# Mutating a minibinder against a putative lactoylglutathione lyase relative

The target was a putative enzyme related to lactoylglutathione lyase, from Micrococcales.

Target sequence: MLMERGRSTASIETRSALDASLRRYPSEDSISLQVRDLPASAAFYEKHLGFARQAGPPHAVVFDTTPAAFAVRAPLPGVDLDAVPQLGLGVGVWLHAPDAQGVHDALVADGVPITSAPVDGPFGRTFTFADPDGYQITLHSRA

Starting binder sequence: MEEVETFKLDENTSIQIIKYKKFIFIIVENKKKGILIIPLKANPDLILKIKNEKLLEKMVKEWIEFFKKWFKNQ

The two are predicted to dock like this:
Amino acid sequence: MLMERGRSTASIETRSALDASLRRYPSEDSISLQVRDLPASAAFYEKHLGFARQAGPPHAVVFDTTPAAFAVRAPLPGVDLDAVPQLGLGVGVWLHAPDAQGVHDALVADGVPITSAPVDGPFGRTFTFADPDGYQITLHSRA
Amino acid sequence: MEEVETFKLDENTSIQIIKYKKFIFIIVENKKKGILIIPLKANPDLILKIKNEKLLEKMVKEWIEFFKKWFKNQ
């Protein structure tokens, strides 16, 4: 049920993926997760999600992902990740995987915890797993 | 940001639809359970549904029913 609607004055560009103005600003945005074992976490995402590394700072591994760069990084000074009961609580990051079921099955075969079982819905097949530090990542198969 | 449209579902829950470059971001905020960030590719079918108010409302109603269940099970 919809209680209230608001609209921006900006319009959606619906007719062309070829408008150079939409492509002239490469994504400067990133999502970074502070991890306990940077090489191990980077390898995890490379192996299971197929992410490719790109250039980044010495304390992070930045992946060549879209629309925003996904990254794992060493903890910031003064941060104790073991003092946090559930890393990432309150934020759900959903990533597209065309073969979400296949990724799910490979994760299970490698002993990766599935924290929400696959369900079908308006976003295709959707499930959630825990990464090595316990961050919950949701994959969905809708293009 | 090229477009923002917001649907408030109840006191705790809202859905925002934001077009950015080749993507449509669905931001689902629940004040008690947190925020979901869902990037979708801005394909022609999705864009058509967003531009047509009846199709948009139908699609958002499907999302509402899905997220009501999603947040109960989290």

All structures and binding changes described here were predicted by a computational model, not measured.

## Step 1: F25->W and F66->L

Binder F25, on strand 3, rested against target P67, while binder F66, on helix 2, touched target W94, V119, P122 and F123. Predicted affinity fell sharply with the two mutations.

The model could not place the variant reliably. Tryptophan may have crowded its site, or leucine may have covered the target's nonpolar patch less fully than a ring.

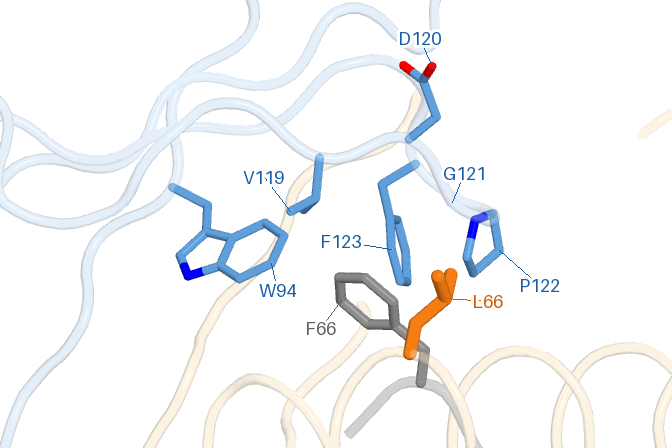
F66->L is overlaid on the earlier pose, with the old side chain gray, the new one orange and target residues, including W94, P122 and F123, blue. In every panel, a dashed line is a polar contact in that particular model; the text goes by what most predictions agree on, which may be fewer bonds.

## Step 2: V4->N and W70->I

On binder strand 1, V4 grazed target R7 and S8. Binder W70, on helix 2, lay against target W94, T126 and T138. This pair was expected to hurt binding badly.

No dependable binding arrangement emerged. Losing the broad indole ring was a plausible cause, though asparagine's poor fit to strands could also have contributed.

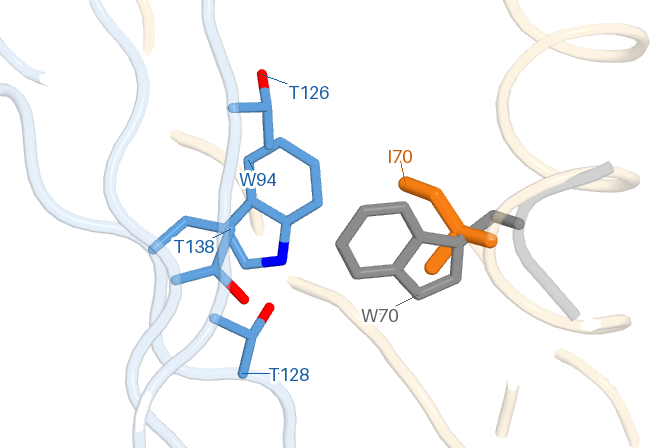
W70->I is shown with target W94, T126, T128 and T138.

## Step 3: I47->Y and M59->I

Binder I47, on helix 1, had no lasting contact with the target, and binder M59, on helix 2, only brushed target R142. The modelled interaction became much weaker.

The binder's placement was uncertain. The old contacts did not explain this, although the mutations might have disturbed its own fold.

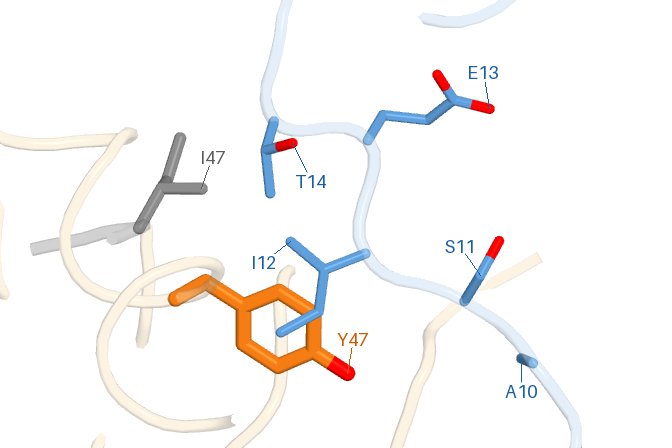
I47->Y is overlaid on the earlier pose near target residues A10 through T14.

## Step 4: K21->V and W63->F

K21 sat in a binder loop without a consistent target partner, and binder W63, on helix 2, leaned on target P122 and F123. Predicted affinity hardly changed, so the starting sequence remained the best design so far.

Binder F63 kept both partners, and binder I26 also reached target F123. However, binder I37 lost its backbone hydrogen bonds to target G92 and W94, and binder E53 its salt bridge to target R5. A smaller aromatic ring seemed tolerable at position 63.

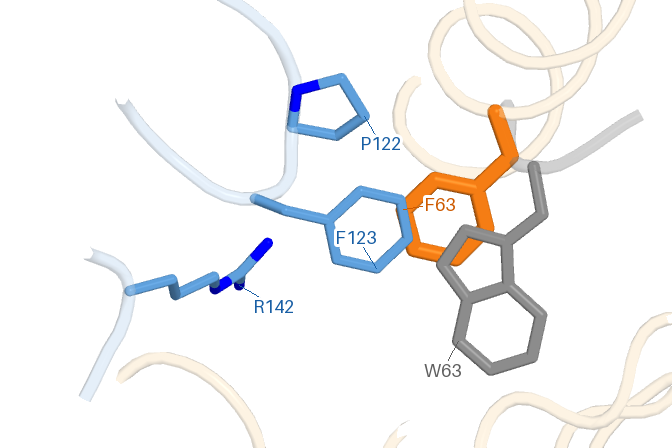
W63->F appears beside target P122, F123 and R142.

## Step 5: I64->Y

I64, on binder helix 2, touched target M1. Tyrosine was expected to enhance affinity greatly, and this variant became the best design so far.

Y64 still met target M1, perhaps offering its flexible side chain a broader surface. Binder L9 and Y20 gained contacts with target M3 and L22, respectively, and binder N43 hydrogen bonded to the backbone of target A143. Binder F23 lost target T66, and binder F25 lost target P67, so some of the benefit may have come from adjustments across the interface.

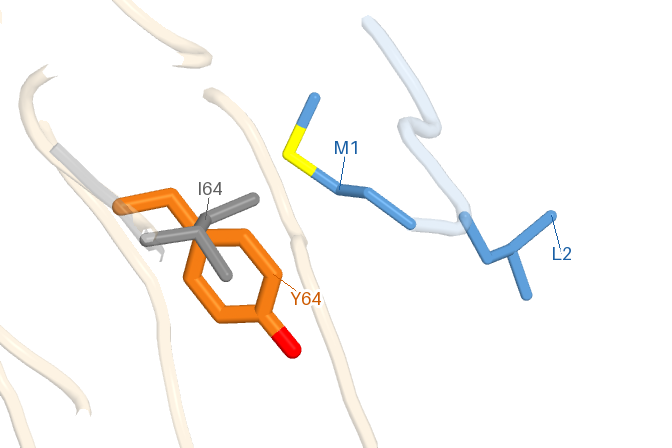
I64->Y is shown with target M1 and L2.

## Step 6: I37->V

On binder strand 4, I37 formed backbone hydrogen bonds with target G92 and W94. Shortening it to valine caused a large decrease in predicted affinity.

Those bonds survived, and binder F25 regained target P67. But the binder lost I18's contact with target L18, K21's salt bridge to target D29 and N43's bond to target A143. The smaller side chain may have altered how the binder sat.

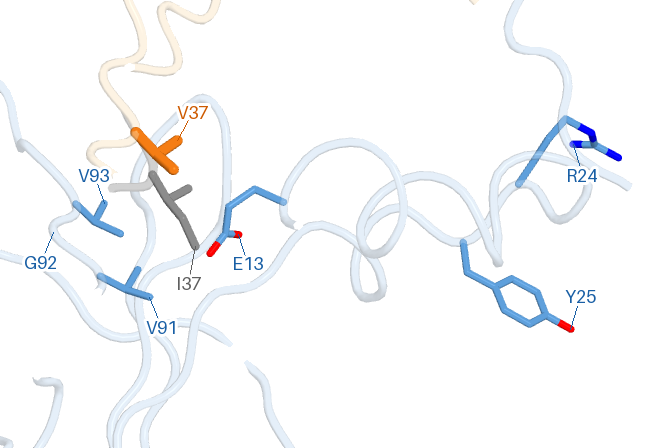
I37->V is drawn with nearby target residues, including V91, G92 and V93.

## Step 7: F66->I

The ring of binder F66 lay among target W94, V119, G121, P122 and F123. With isoleucine there, the modelled interaction got far weaker.

The model found no convincing bound position. This mutation came alone, so it pointed directly to F66. As with leucine in step 1, a branched aliphatic group probably could not replace the flat ring.

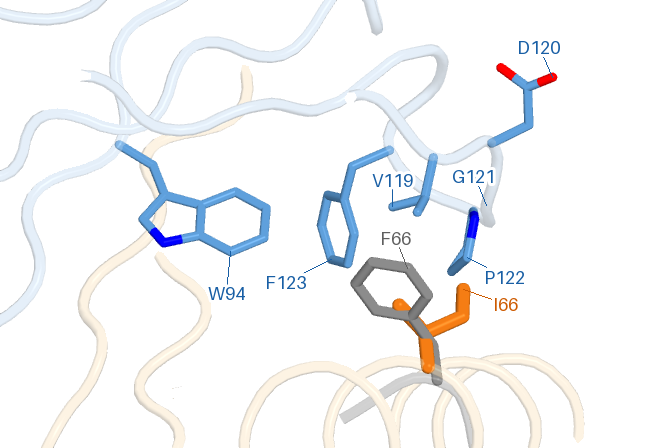
F66->I is overlaid on the earlier pose beside target W94 and V119 through F123.

## Step 8: P39->D and I50->N

Binder P39, on strand 4, nestled against target P67 and A68, whereas binder I50, on helix 1, had no regular target partner. The mutations were expected to reduce affinity severely.

The complex could not be modelled with confidence. Aspartate may have put a charge against a nonpolar surface, or asparagine may have loosened the binder's core.

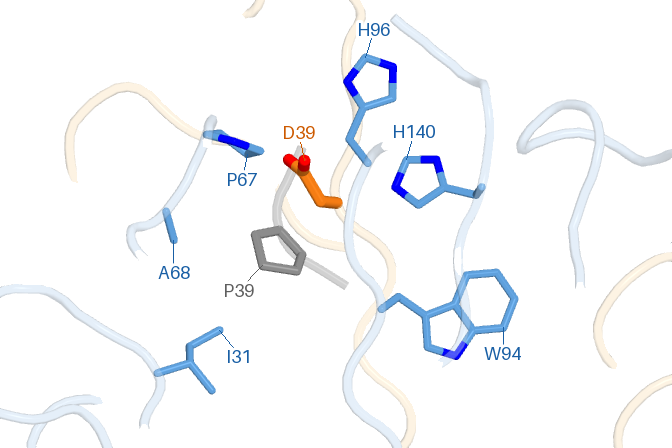
P39->D is overlaid on the earlier pose near target I31, P67, A68 and W94.

## Step 9: V4->I and L36->Q

Binder V4 now skimmed target G6 and T14, and binder L36, on strand 4, pressed against target W94. Predicted affinity increased, and both mutations joined Y64 in the best design so far.

Binder I4 reached target S11 and R15. Binder Q36 stayed against target W94 and added a hydrogen bond to it, while binder I18 lost target L18. Either isoleucine's extra reach or glutamine's polar amide could have supplied the gain.

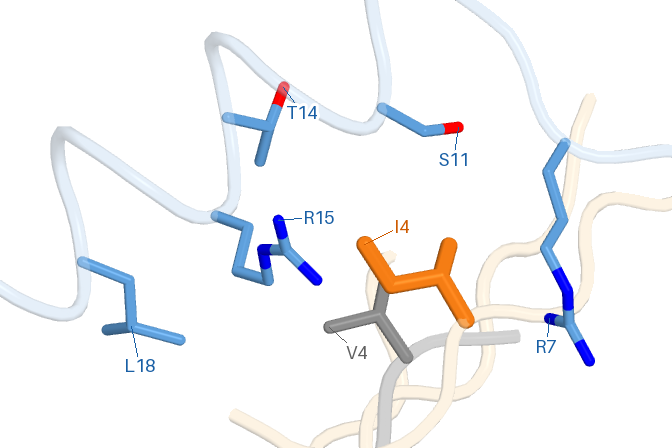
V4->I is shown with target R7, S11, T14, R15 and L18.

## Step 10: K8->N and I35->V

Binder K8, on strand 1, paired its backbone with target E4. Binder I35, on strand 4, did likewise with target G90 and G92 and also touched target V91. The modelled interaction stayed about as strong, and neither mutation was kept.

The backbone bonds persisted, probably because they did not depend on these particular side chains. Binder V35 no longer touched target V91, and binder E5 lost its salt bridge to target R7.

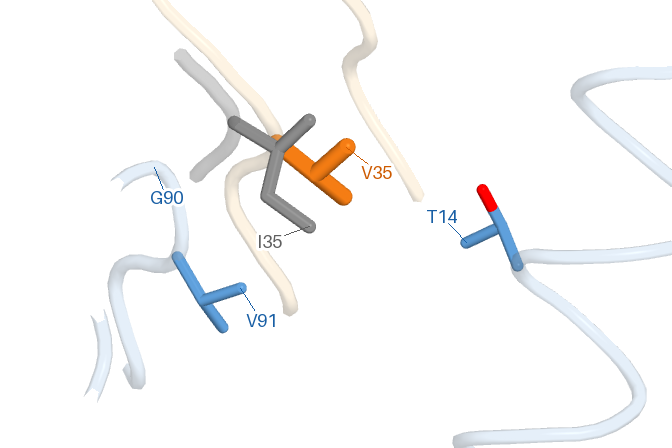
I35->V appears with target T14, G90 and V91.

## Step 11: I37->L

Binder I37, still bonded through its backbone to target G92 and W94, became leucine. This was expected to make little difference to binding, and isoleucine stayed.

L37 kept both bonds. Since valine had kept them too, side-chain volume probably separated the outcomes: leucine matches isoleucine in size, while valine is smaller.

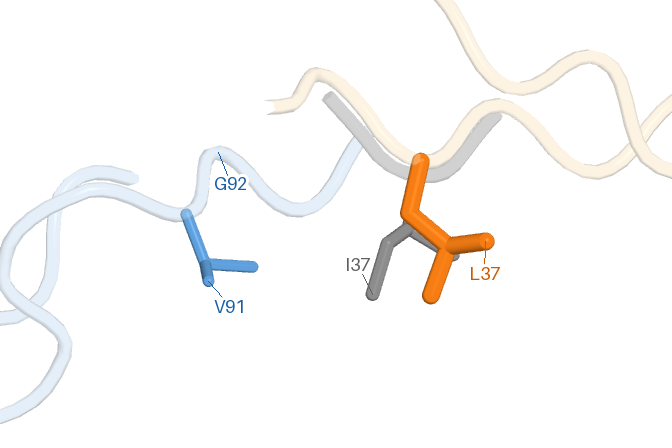
I37->L is drawn beside target V91 and G92.

## Step 12: Y20->W

Y20, in a binder loop, rested on target L22. Predicted affinity held roughly level with tryptophan, which was not carried forward.

W20 gave up that contact and only grazed target R15, while binder E62 gained a contact with target P122. The loss and gain may have cancelled.

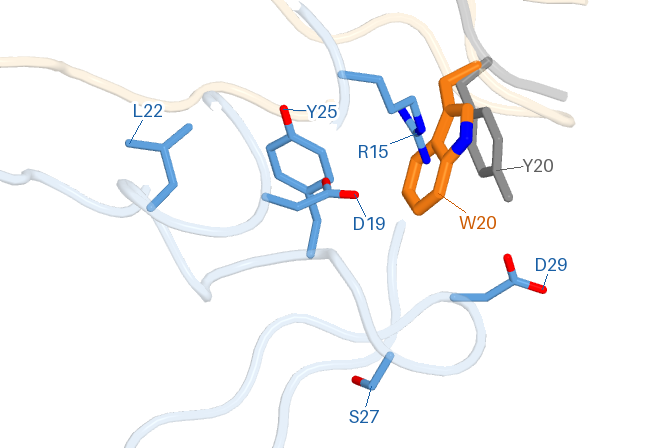
Y20->W is shown among target residues including R15, L22 and D29.

## Step 13: F25->L

Binder F25 had no persistent target contact at this stage. Leucine was expected to help binding, and it entered the best design so far.

L25 also lacked a stable target partner, but binder I37 now touched target V91, and binder E62 touched target P122. The effect was probably indirect, with a smaller side chain letting the binder settle. That would fit the result with bulky tryptophan in step 1, although F66 had changed there too.

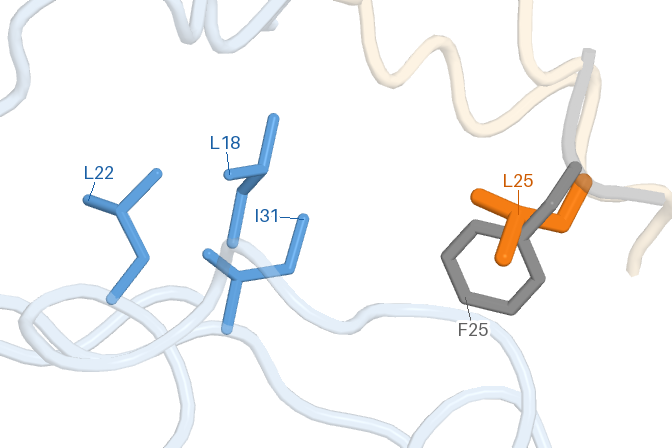
F25->L appears with target L18, L22 and I31.

## Step 14: I38->Y

On binder strand 4, I38 sat against the rings of target W94 and F123. Predicted affinity dropped steeply with tyrosine.

No trustworthy pose was obtained. The longer, hydroxyl-tipped ring may not have fitted a space suited to compact, nonpolar isoleucine.

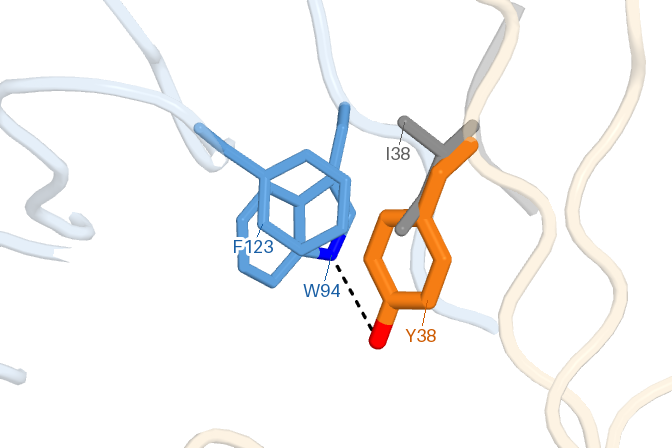
I38->Y is shown with target W94 and F123.

## Step 15: E5->R

Binder E5, on strand 1, formed a salt bridge with target R5. Reversing the binder residue's charge weakened the modelled interaction.

The new arginine found no lasting partner, and the binder shifted. Binder I4 and T6 lost their backbone bonds to target S8 and G6, and I4 also left target A10, while binder Y20 picked up target D29 and P67. Repulsion between the arginines may have pried the paired strands apart.

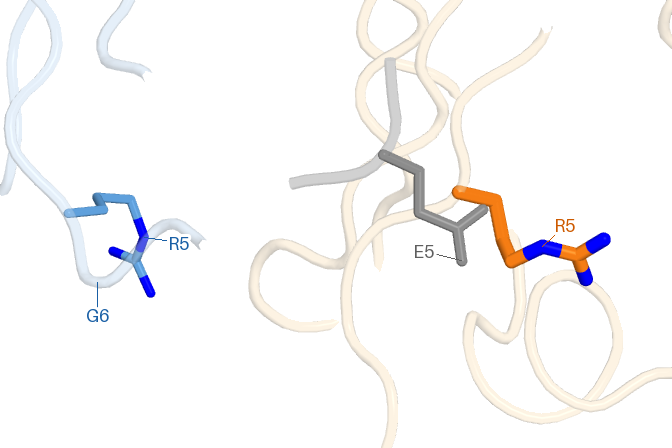
Binder E5->R is drawn beside target R5 and G6.

## Step 16: I18->E

I18, on binder strand 2, made only glancing contact with target I12. Glutamate left predicted affinity essentially unchanged and was not kept.

E18 formed a salt bridge with target R15, but binder I37 lost target V91. That loss, or the cost of drawing charges away from water, may have offset the new attraction.

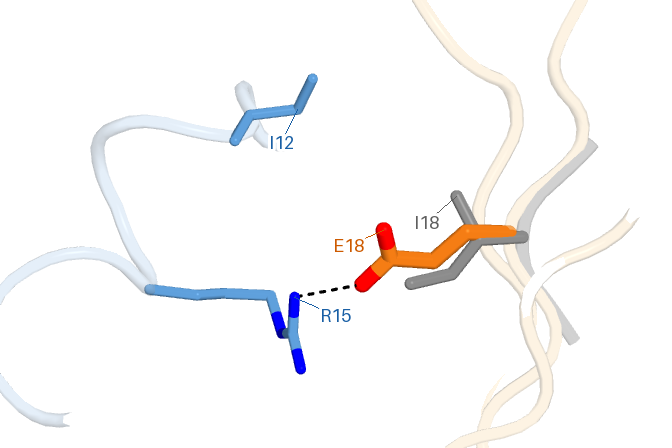
I18->E appears with target I12 and R15.

## The final design

The best design overall came from step 13 and carried V4->I, F25->L, L36->Q and I64->Y. Its predicted affinity was far above that of the start, and its interface was modelled with confidence.

Final binder sequence: MEEIETFKLDENTSIQIIKYKKFILIIVENKKKGIQIIPLKANPDLILKIKNEKLLEKMVKEWYEFFKKWFKNQ

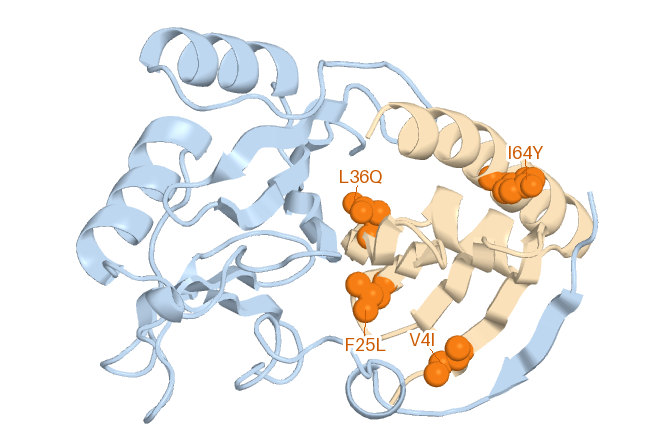
The whole final complex shows the target in pale blue, the binder in pale orange and the side chains that differ from the start as orange spheres.

## What this target wanted from a binder

The predictions favored two stretches of backbone pairing: binder positions 4, 6 and 8 with target S8, G6 and E4, and binder positions 35 and 37 with target G90, G92 and W94. Along these strands, they preferred an acidic residue at binder position 5 facing target R5, isoleucine or leucine at 37, and compact isoleucine at 38.

On binder helix 2, they favored aromatic rings at 63, 66, 67 and 70 over target W94, P122 and F123. The evidence was clearest for F66, and F67 was never varied. Tyrosine was preferred at binder position 64, beside target M1, as was leucine at 25. Binder I4 and Q36, the latter hydrogen bonding to target W94, were favored as a pair.

The predictions argued against a positive charge at binder position 5, a smaller residue at 37, a bulky ring at 38 and an aliphatic residue at 66. Paired mutations also suggested caution with binder P39 and W70, and with I47, I50 and M59, even though those three had little or no contact with the target.